# A nanobody against a Citricoccus SIP domain-containing protein

Target, the SIP domain-containing protein from Citricoccus (possibly a single domain): MSGASHFLFVGDHRDVELIARILATLPDTSYGQVFIEVPSDQCIVPIAAPQGMTVHWLLNSPQDAPAAPGDRALQALNAWAVEWMADHLTGHDLPYLMWVGCHGNLGVSERCRDLSAVNGELHLHHPHFH

Starting nanobody binder, numbered sequentially rather than by an antibody scheme: QVQLVESGGGSVQPGGSLRLSCVVSGYTSRVSAVGWFRQVPGKGLEWVSGIIRIFGVSYYADSVKGRFTISQDNAKNTVYLQMNSLKPEDTAMYYCAAELWYDPDVDEYTYWGKGTQVTVSS

Co-folded model of the target and the binder:
Amino acid sequence: MSGASHFLFVGDHRDVELIARILATLPDTSYGQVFIEVPSDQCIVPIAAPQGMTVHWLLNSPQDAPAAPGDRALQALNAWAVEWMADHLTGHDLPYLMWVGCHGNLGVSERCRDLSAVNGELHLHHPHFH
Amino acid sequence: QVQLVESGGGSVQPGGSLRLSCVVSGYTSRVSAVGWFRQVPGKGLEWVSGIIRIFGVSYYADSVKGRFTISQDNAKNTVYLQMNSLKPEDTAMYYCAAELWYDPDVDEYTYWGKGTQVTVSS
Repeated sequence: MSGASHFLFVGDHRDVELIARILATLPDTSYGQVFIEVPSDQCIVPIAAPQGMTVHWLLNSPQDAPAAPGDRALQALNAWAVEWMADHLTGHDLPYLMWVGCHGNLGVSERCRDLSAVNGELHLHHPHFH
Repeated sequence: QVQLVESGGGSVQPGGSLRLSCVVSGYTSRVSAVGWFRQVPGKGLEWVSGIIRIFGVSYYADSVKGRFTISQDNAKNTVYLQMNSLKPEDTAMYYCAAELWYDPDVDEYTYWGKGTQVTVSS
């Protein structure tokens, strides 16, 4: 934990308050990305974050069938993993700390399991509280 | 392995207070979060509150927000639940649970205590 410098937060609208509280605790030097899936742009709220953290809001498209909660968040998680974790190899002291909500989305849970299976040293928390 | 032992349950009148303790032992460095759950006879398990240890962030179910406070003492590996303004509907068996950093090589990343009874009645 003490070595983490690159943070990933993934959530849906139910996770917004908790993510915001966590971001408020991070050191000013924190770097990373936040992806929050919401059902409409009315759910977007201001979130304070360290200057190096970028917040991305993921909207369900009216032109898609209503996506299952967390499916756009899963797409973002997958894209992020390709960008930053392409070498999912035997690294120790990885700089990543990952918090992935979206409670109840089986695809998200399977992806978290798969990422951890590739590198058991990955600091990934996928809570089952809620 | 992680072990959790709850204490502090008991009987109080409505409006009273209790403080529950959860002592966490074993591989505590792998514990990422601790939560409190409760179960009323004949009902399912209800999440009450949680704390994410590395961030020190606490969060609560709406039914207890403003009345309950979760906190931790890392030197003692103990998590507390201060329960104020207790109501008869808070009567339940209270369990603490620990979640470990995700580890697919084990079947179990959530560990549970045996529970402590809280009874609120006049």

All structures and outcomes here are computed, not measured, and real binding may differ.

## Contacts across the CDR loops

Problem: Binder Val57 in CDR2 packs on target Arg21 and Ile22, and CDR3's Pro104 on target Ala117. CDR1's Ala33 grazes target His125 and Phe129, while CDR3's Tyr109 has no steady partner. Is p.Ala33Tyr/p.Val57Gln/p.Pro104Thr/p.Tyr109Thr predicted to attach better than the starting design?

Solution: No, far less well, and no reliable pose emerges. Crowding at position 33 or lost nonpolar packing could be responsible, but the mutations cannot be separated. The start remains the working design, on which each variant is built until one improves on it.

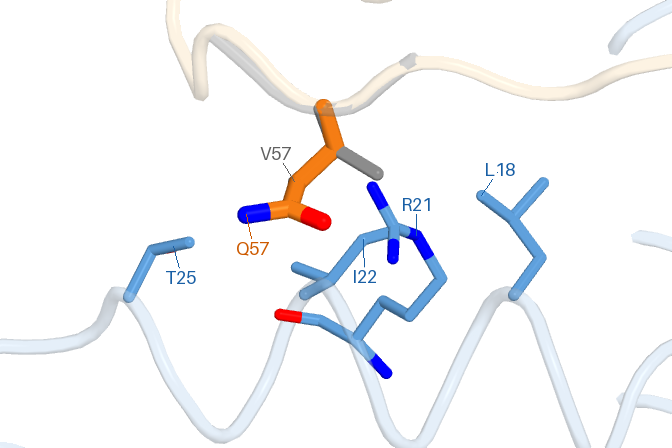
Binder p.Val57Gln placed on the starting pose near target Arg21 and Ile22, with the old side chain gray, the new one orange and target residues blue. These views use one predicted model apiece and draw its polar contacts as dashes; a bond that most other predictions lack is treated as absent in the text.

Problem: What is expected of p.Tyr109Asp, which makes that unpartnered binder residue acidic?

Solution: Binding is likely comparable. Asp109 packs on and hydrogen-bonds to target His128, but binder Glu99 loses its hydrogen bond to that histidine, so the changes may cancel.

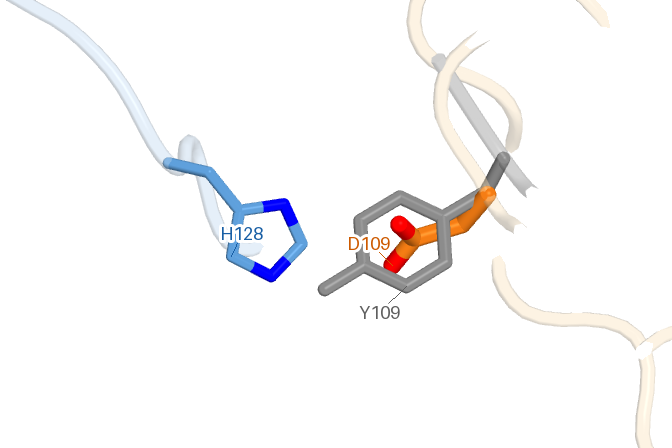
Binder p.Tyr109Asp beside target His128.

Problem: Binder Ile54 in CDR2 rests against target Met1 and Leu97. Does p.Ile54Thr outperform the working design in predicted binding?

Solution: No, they perform alike. Threonine keeps the same partners, perhaps because it retains a branched shape and a methyl group.

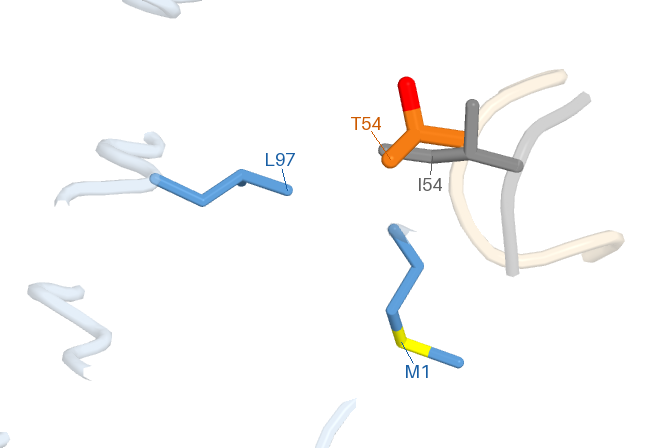
Binder p.Ile54Thr with target Met1 and Leu97.

Problem: Binder Ser32 in CDR1 packs on and hydrogen-bonds to target His125. How does p.Ser32Asn fare?

Solution: Its predicted binding is about equal. Asparagine preserves both interactions, suggesting that either small polar side chain can partner the histidine ring.

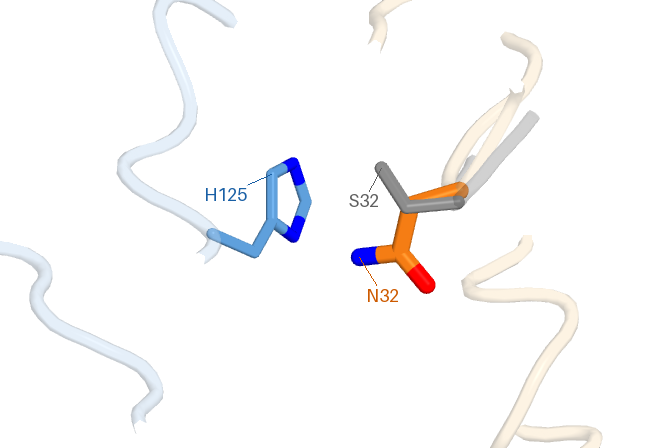
Binder p.Ser32Asn next to target His125.

Problem: Binder Gly35 in CDR1 only brushes target Phe129. Is p.Gly35Asn expected to attach more firmly?

Solution: No, about as before. Asn35 also makes little contact with Phe129. Binder Glu99 gains packing on target His125 while losing its packing and a hydrogen bond at His128, apparently an even exchange.

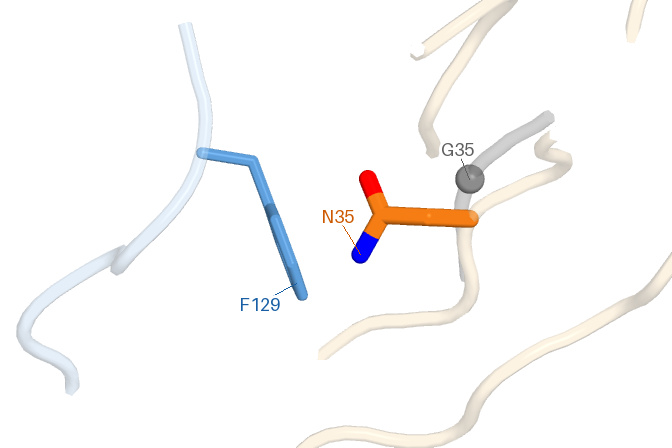
Binder p.Gly35Asn near target Phe129.

Problem: Besides binder Ser32 at target His125, consider CDR2's Ile52, on target Leu18, Ile22 and Trp99, and Tyr59, on target Leu18 and His130. CDR3's Glu99 hydrogen-bonds to target His125 and His128 and packs along Pro127 to Phe129. What is the forecast for p.Ser32Asn/p.Ile52Leu/p.Tyr59Glu/p.Glu99Asp?

Solution: Binding is likely unchanged. Asn32 and Asp99 keep the histidine hydrogen bonds, although packing on target Trp99, Pro127 and His130 goes. Glu59 forms a salt bridge with target Arg21 as binder Lys65 loses one with target Glu17, and binder Thr110 replaces Trp47 against target Phe129. These gains and losses seem to balance.

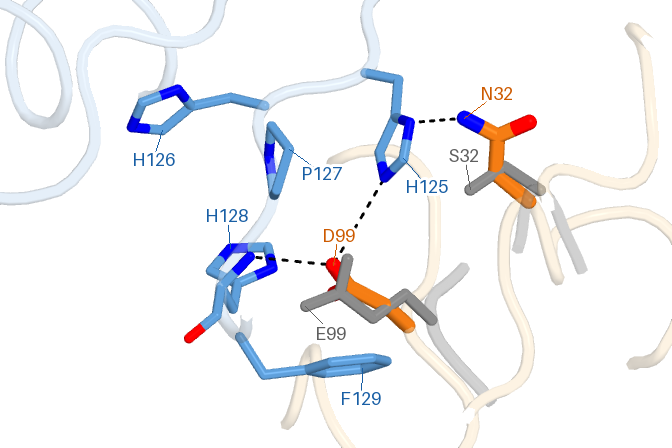
Binder p.Glu99Asp and p.Ser32Asn along target His125 to Phe129.

Problem: Binder Ser32 and Glu99 engage the target's histidines, Ile54 touches its Met1 and Leu97, and CDR3's Trp101 lies on its Leu97, His123, Leu124 and His125. Does p.Ser32Pro/p.Ile54Arg/p.Glu99Arg/p.Trp101His outperform the working design?

Solution: No, it is predicted to underperform badly, with no dependable placement. Proline lacks serine's hydroxyl, arginine reverses the charge at 99 and adds charge at a nonpolar contact at 54, and histidine shrinks the ring at 101. Any of these could contribute.

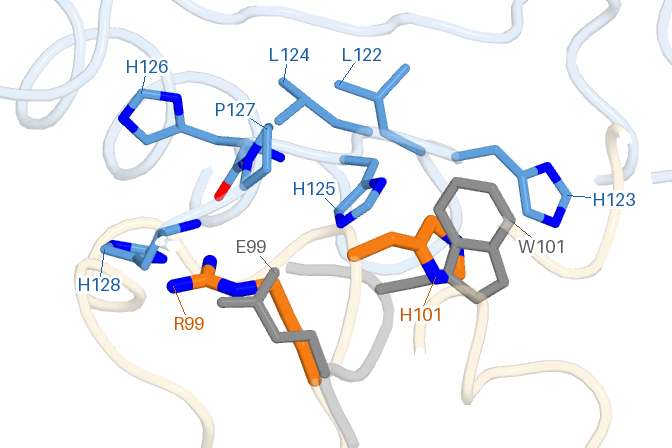
Binder p.Trp101His and p.Glu99Arg placed on the working design's pose beside target Leu122 to His128.

## CDR3 and the tip of CDR2

Problem: Binder Tyr102 packs on target Cys112, Arg113, Ser116 and His126, and its backbone hydrogen-bonds to that of target Leu124. How does p.Tyr102Gln fare?

Solution: About equally, by prediction. Glutamine gives up the ring's contacts but packs on Leu124 and keeps the backbone bond, which may matter more than the ring.

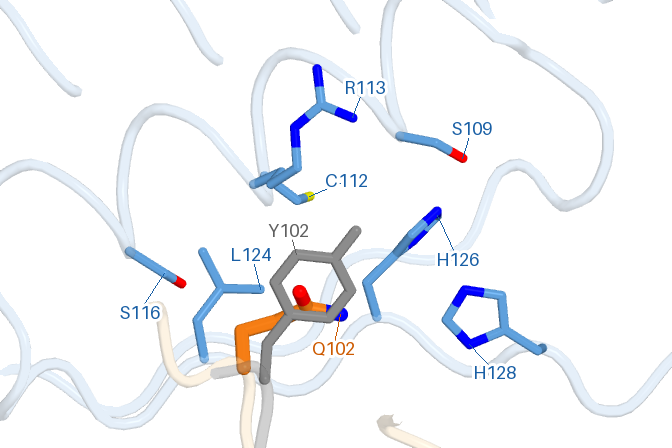
Binder p.Tyr102Gln among target Cys112, Arg113, Ser116, Leu124 and His126.

Problem: Binder Phe55 in CDR2 nestles among target Met1, Phe9, Ile22, Leu26 and Leu97. In CDR3, Ala97 grazes target Phe129, Tyr102 pairs with target Leu124, and Pro104 meets target Ala117. Should p.Phe55Val/p.Ala97Gly/p.Tyr102Asp/p.Pro104Leu attach better?

Solution: No, it is predicted to attach much less well, and its pose is uncertain. Valine may underfill the hydrophobic pocket, though the accompanying mutations could also be to blame.

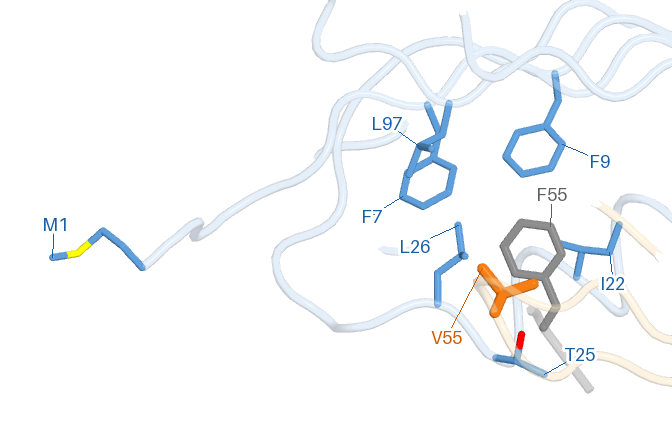
Binder p.Phe55Val with target Phe7, Phe9, Ile22, Leu26 and Leu97.

Problem: What is expected when p.Phe55Glu alone changes the binder residue in that pocket?

Solution: Binding is likely severely impaired, and no convincing complex forms. A carboxylate is costly to bury among nonpolar side chains and probably cannot replace the ring's packing.

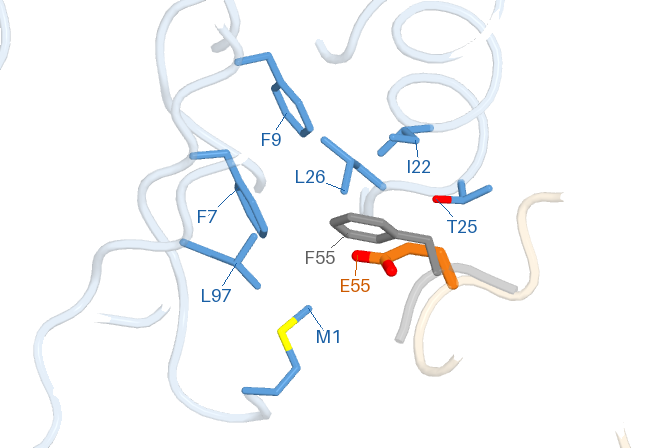
Binder p.Phe55Glu placed on the working design's pose among target Phe9, Ile22, Leu26 and Leu97.

Problem: Binder Ile54 contacts target Met1 and Leu97, while CDR3's Asp103, Val106 and Tyr109 have no lasting partners. Does p.Ile54Phe/p.Asp103Ser/p.Val106Asp/p.Tyr109Asp outperform the working design?

Solution: Yes, its predicted binding is better, and it becomes the working design. Phe54 packs on Met1 and Leu97, while binder Phe55 leaves Met1. Ser103 grazes target Ser116, Asp106 has no steady contact, and Asp109 hydrogen-bonds to target His128. A larger nonpolar surface at 54 may help, but no mutation can be singled out, and p.Tyr109Asp alone made little difference.

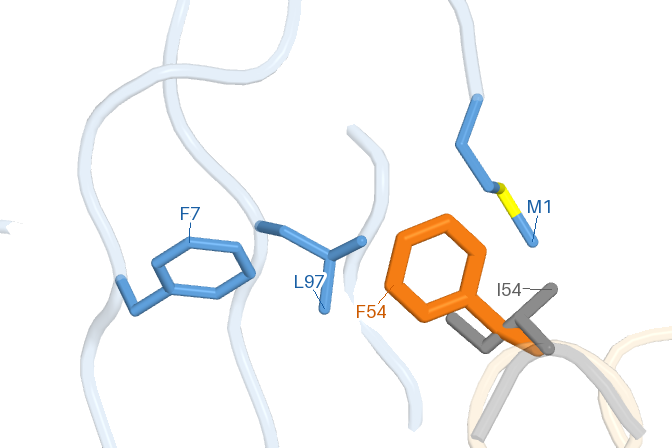
Binder p.Ile54Phe against target Met1, Phe7 and Leu97.

## Around target His125 and Leu18

Problem: Binder Ala33 now lightly touches only target His125. How does p.Ala33Ser fare?

Solution: It fares worse in the prediction. Serine makes the same faint contact, so the contacts do not explain the drop.

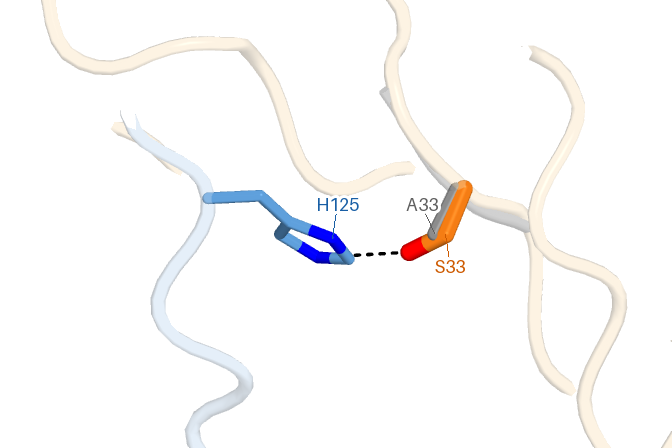
Binder p.Ala33Ser near target His125.

Problem: Binder Tyr102 now packs on target Cys112, Arg113, Ser116, Leu124 and His126, hydrogen-bonds to His128, and keeps its backbone pairing with Leu124. Is p.Tyr102Ser predicted to attach better?

Solution: No, about as before. Serine retains the Leu124 packing and pairing and adds a backbone hydrogen bond to target Ser116. The other contacts go, as does that of binder Pro104 with target Gly120. Again the ring appears dispensable.

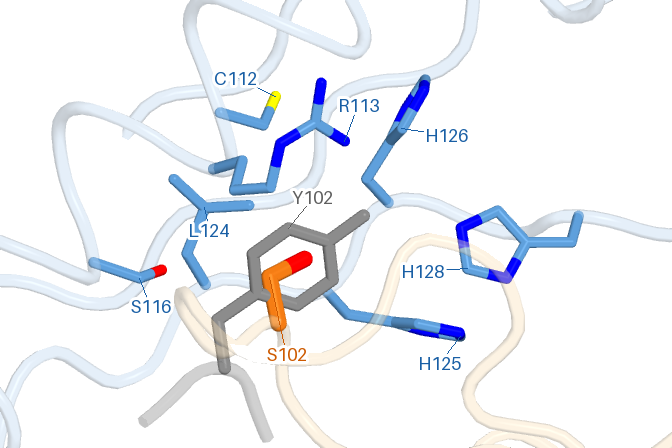
Binder p.Tyr102Ser with target Arg113, Ser116, Leu124 and His128.

Problem: Binder Trp101 covers target Met1, Leu97, His123, Leu124 and His125. What outcome is expected for p.Trp101Ser?

Solution: Binding is likely greatly weakened, with no trustworthy pose. Serine is probably too small to cover the surface beneath the ring.

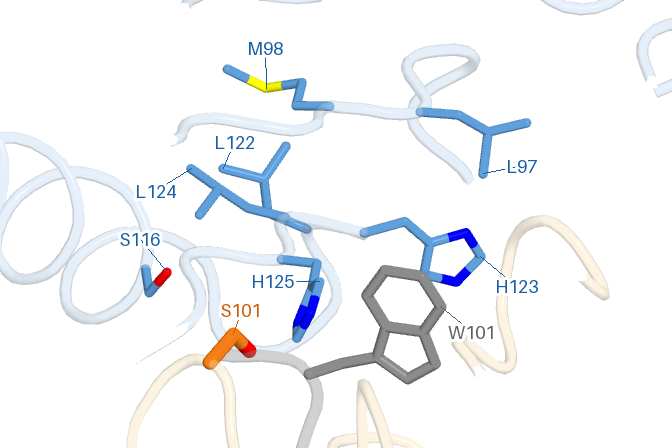
Binder p.Trp101Ser beside target Leu97 and His123 to His125.

Problem: Binder Tyr59 now packs only on target Leu18. Does p.Tyr59Leu outperform the working design?

Solution: No, it is predicted to underperform. Leucine still meets Leu18, leaving the cause unclear. Glutamate was tolerated here alongside other mutations, so a ring may not be strictly required.

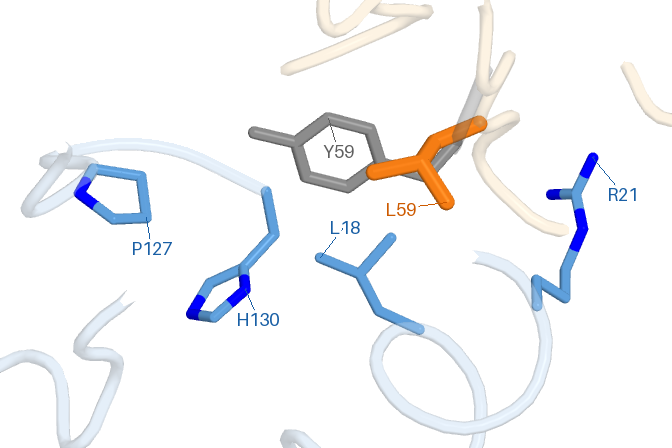
Binder p.Tyr59Leu near target Leu18, Arg21 and His130.

## The Phe9 pocket and the Leu124 loop

Problem: Binder Phe55 sits among target Phe7, Phe9, Ile22, Leu26 and Leu97. How does the uncharged substitution p.Phe55Asn fare?

Solution: Far worse by prediction, with no settled pose. Together with the glutamate variant, this suggests that the pocket needs nonpolar bulk, and that avoiding charge is not enough.

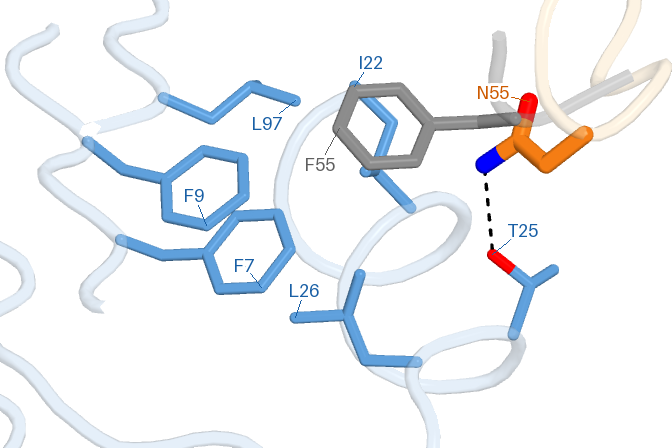
Binder p.Phe55Asn amid target Phe7, Phe9, Ile22, Leu26 and Leu97.

Problem: Binder Tyr102 still lies between the target helix bearing Cys112, Arg113 and Ser116 and the loop bearing Leu124, His126 and His128. Is p.Tyr102Val expected to attach better?

Solution: Yes, it is predicted to attach better and becomes the working design. Valine keeps the backbone pairing and packs on target Cys112, Arg113, Leu124 and His126. The Ser116 packing and His128 hydrogen bond go, as does binder Pro104's contact with target Gly120. Valine may retain packing that glutamine and serine lose, while its branched shape may suit an extended backbone better than tyrosine does.

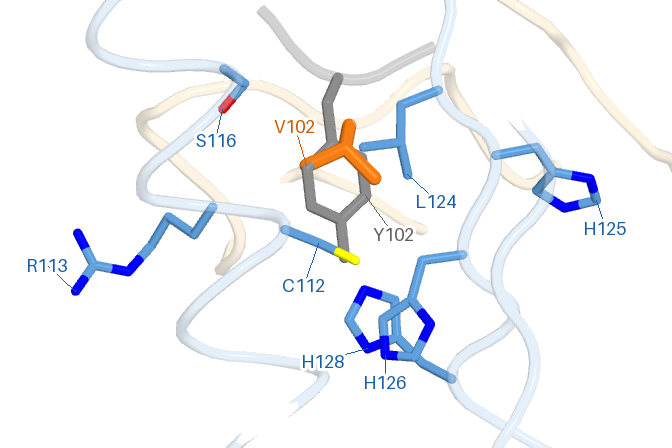
Binder p.Tyr102Val among target Cys112, Arg113, Leu124 and His126.

Problem: In this working design, binder Trp101 rests on target His123, Leu124 and His125. What is the forecast for p.Trp101Tyr?

Solution: Binding is likely improved, and the mutation is kept. Tyrosine holds those contacts and also reaches target Leu97, while binder Arg30 gains a hydrogen bond to the backbone of target Leu122. Unlike serine, it preserves a broad aromatic face, and its narrower ring may fit better than tryptophan's.

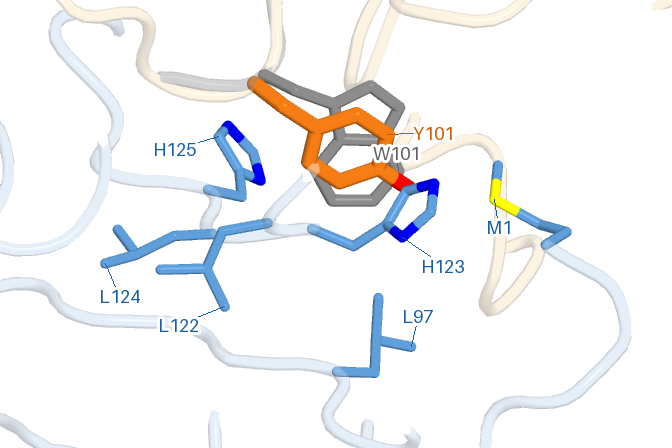
Binder p.Trp101Tyr with target Leu97 and Leu122 to His125.

## What this target wants from a binder

The best design overall: QVQLVESGGGSVQPGGSLRLSCVVSGYTSRVSAVGWFRQVPGKGLEWVSGIIRFFGVSYYADSVKGRFTISQDNAKNTVYLQMNSLKPEDTAMYYCAAELYVSPDDDEDTYWGKGTQVTVSS

It carries p.Ile54Phe/p.Trp101Tyr/p.Tyr102Val/p.Asp103Ser/p.Val106Asp/p.Tyr109Asp. Its predicted binding is far better than the start's, and its interface is modelled with confidence.

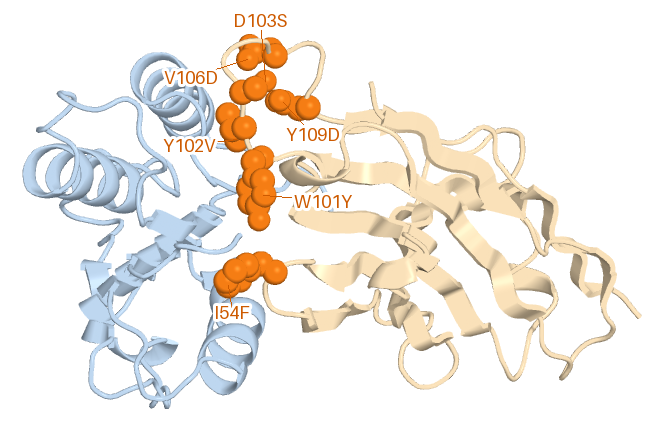
The final complex, with the target pale blue, the binder pale orange and side chains that differ from the start as orange spheres.

The predictions favor two aromatic anchors on the binder. Phe55 fills the pocket of target Phe7, Phe9, Ile22, Leu26 and Leu97, flanked by nonpolar Ile52, Phe54 and Val57. Position 101 lays a ring on target Leu97 and His123 to His125, with tyrosine preferred to tryptophan. Binder position 102 pairs its backbone with target Leu124 and accepts several side chains, compact valine doing best.

Around these anchors, the models support a small polar residue at binder position 32 and an acid at 99, facing the target's histidines, although the acid was never changed alone. Binder Phe37, Ala97 and Thr110 pack on target Phe129. In the final model, binder Asp106 forms a salt bridge with target Arg113, but its own contribution is untested.

The predictions argue most strongly against polar or charged residues at binder position 55 and against shrinking 101 to serine. They also favor keeping Ala33 over serine and Tyr59 over leucine, for reasons the contacts do not reveal.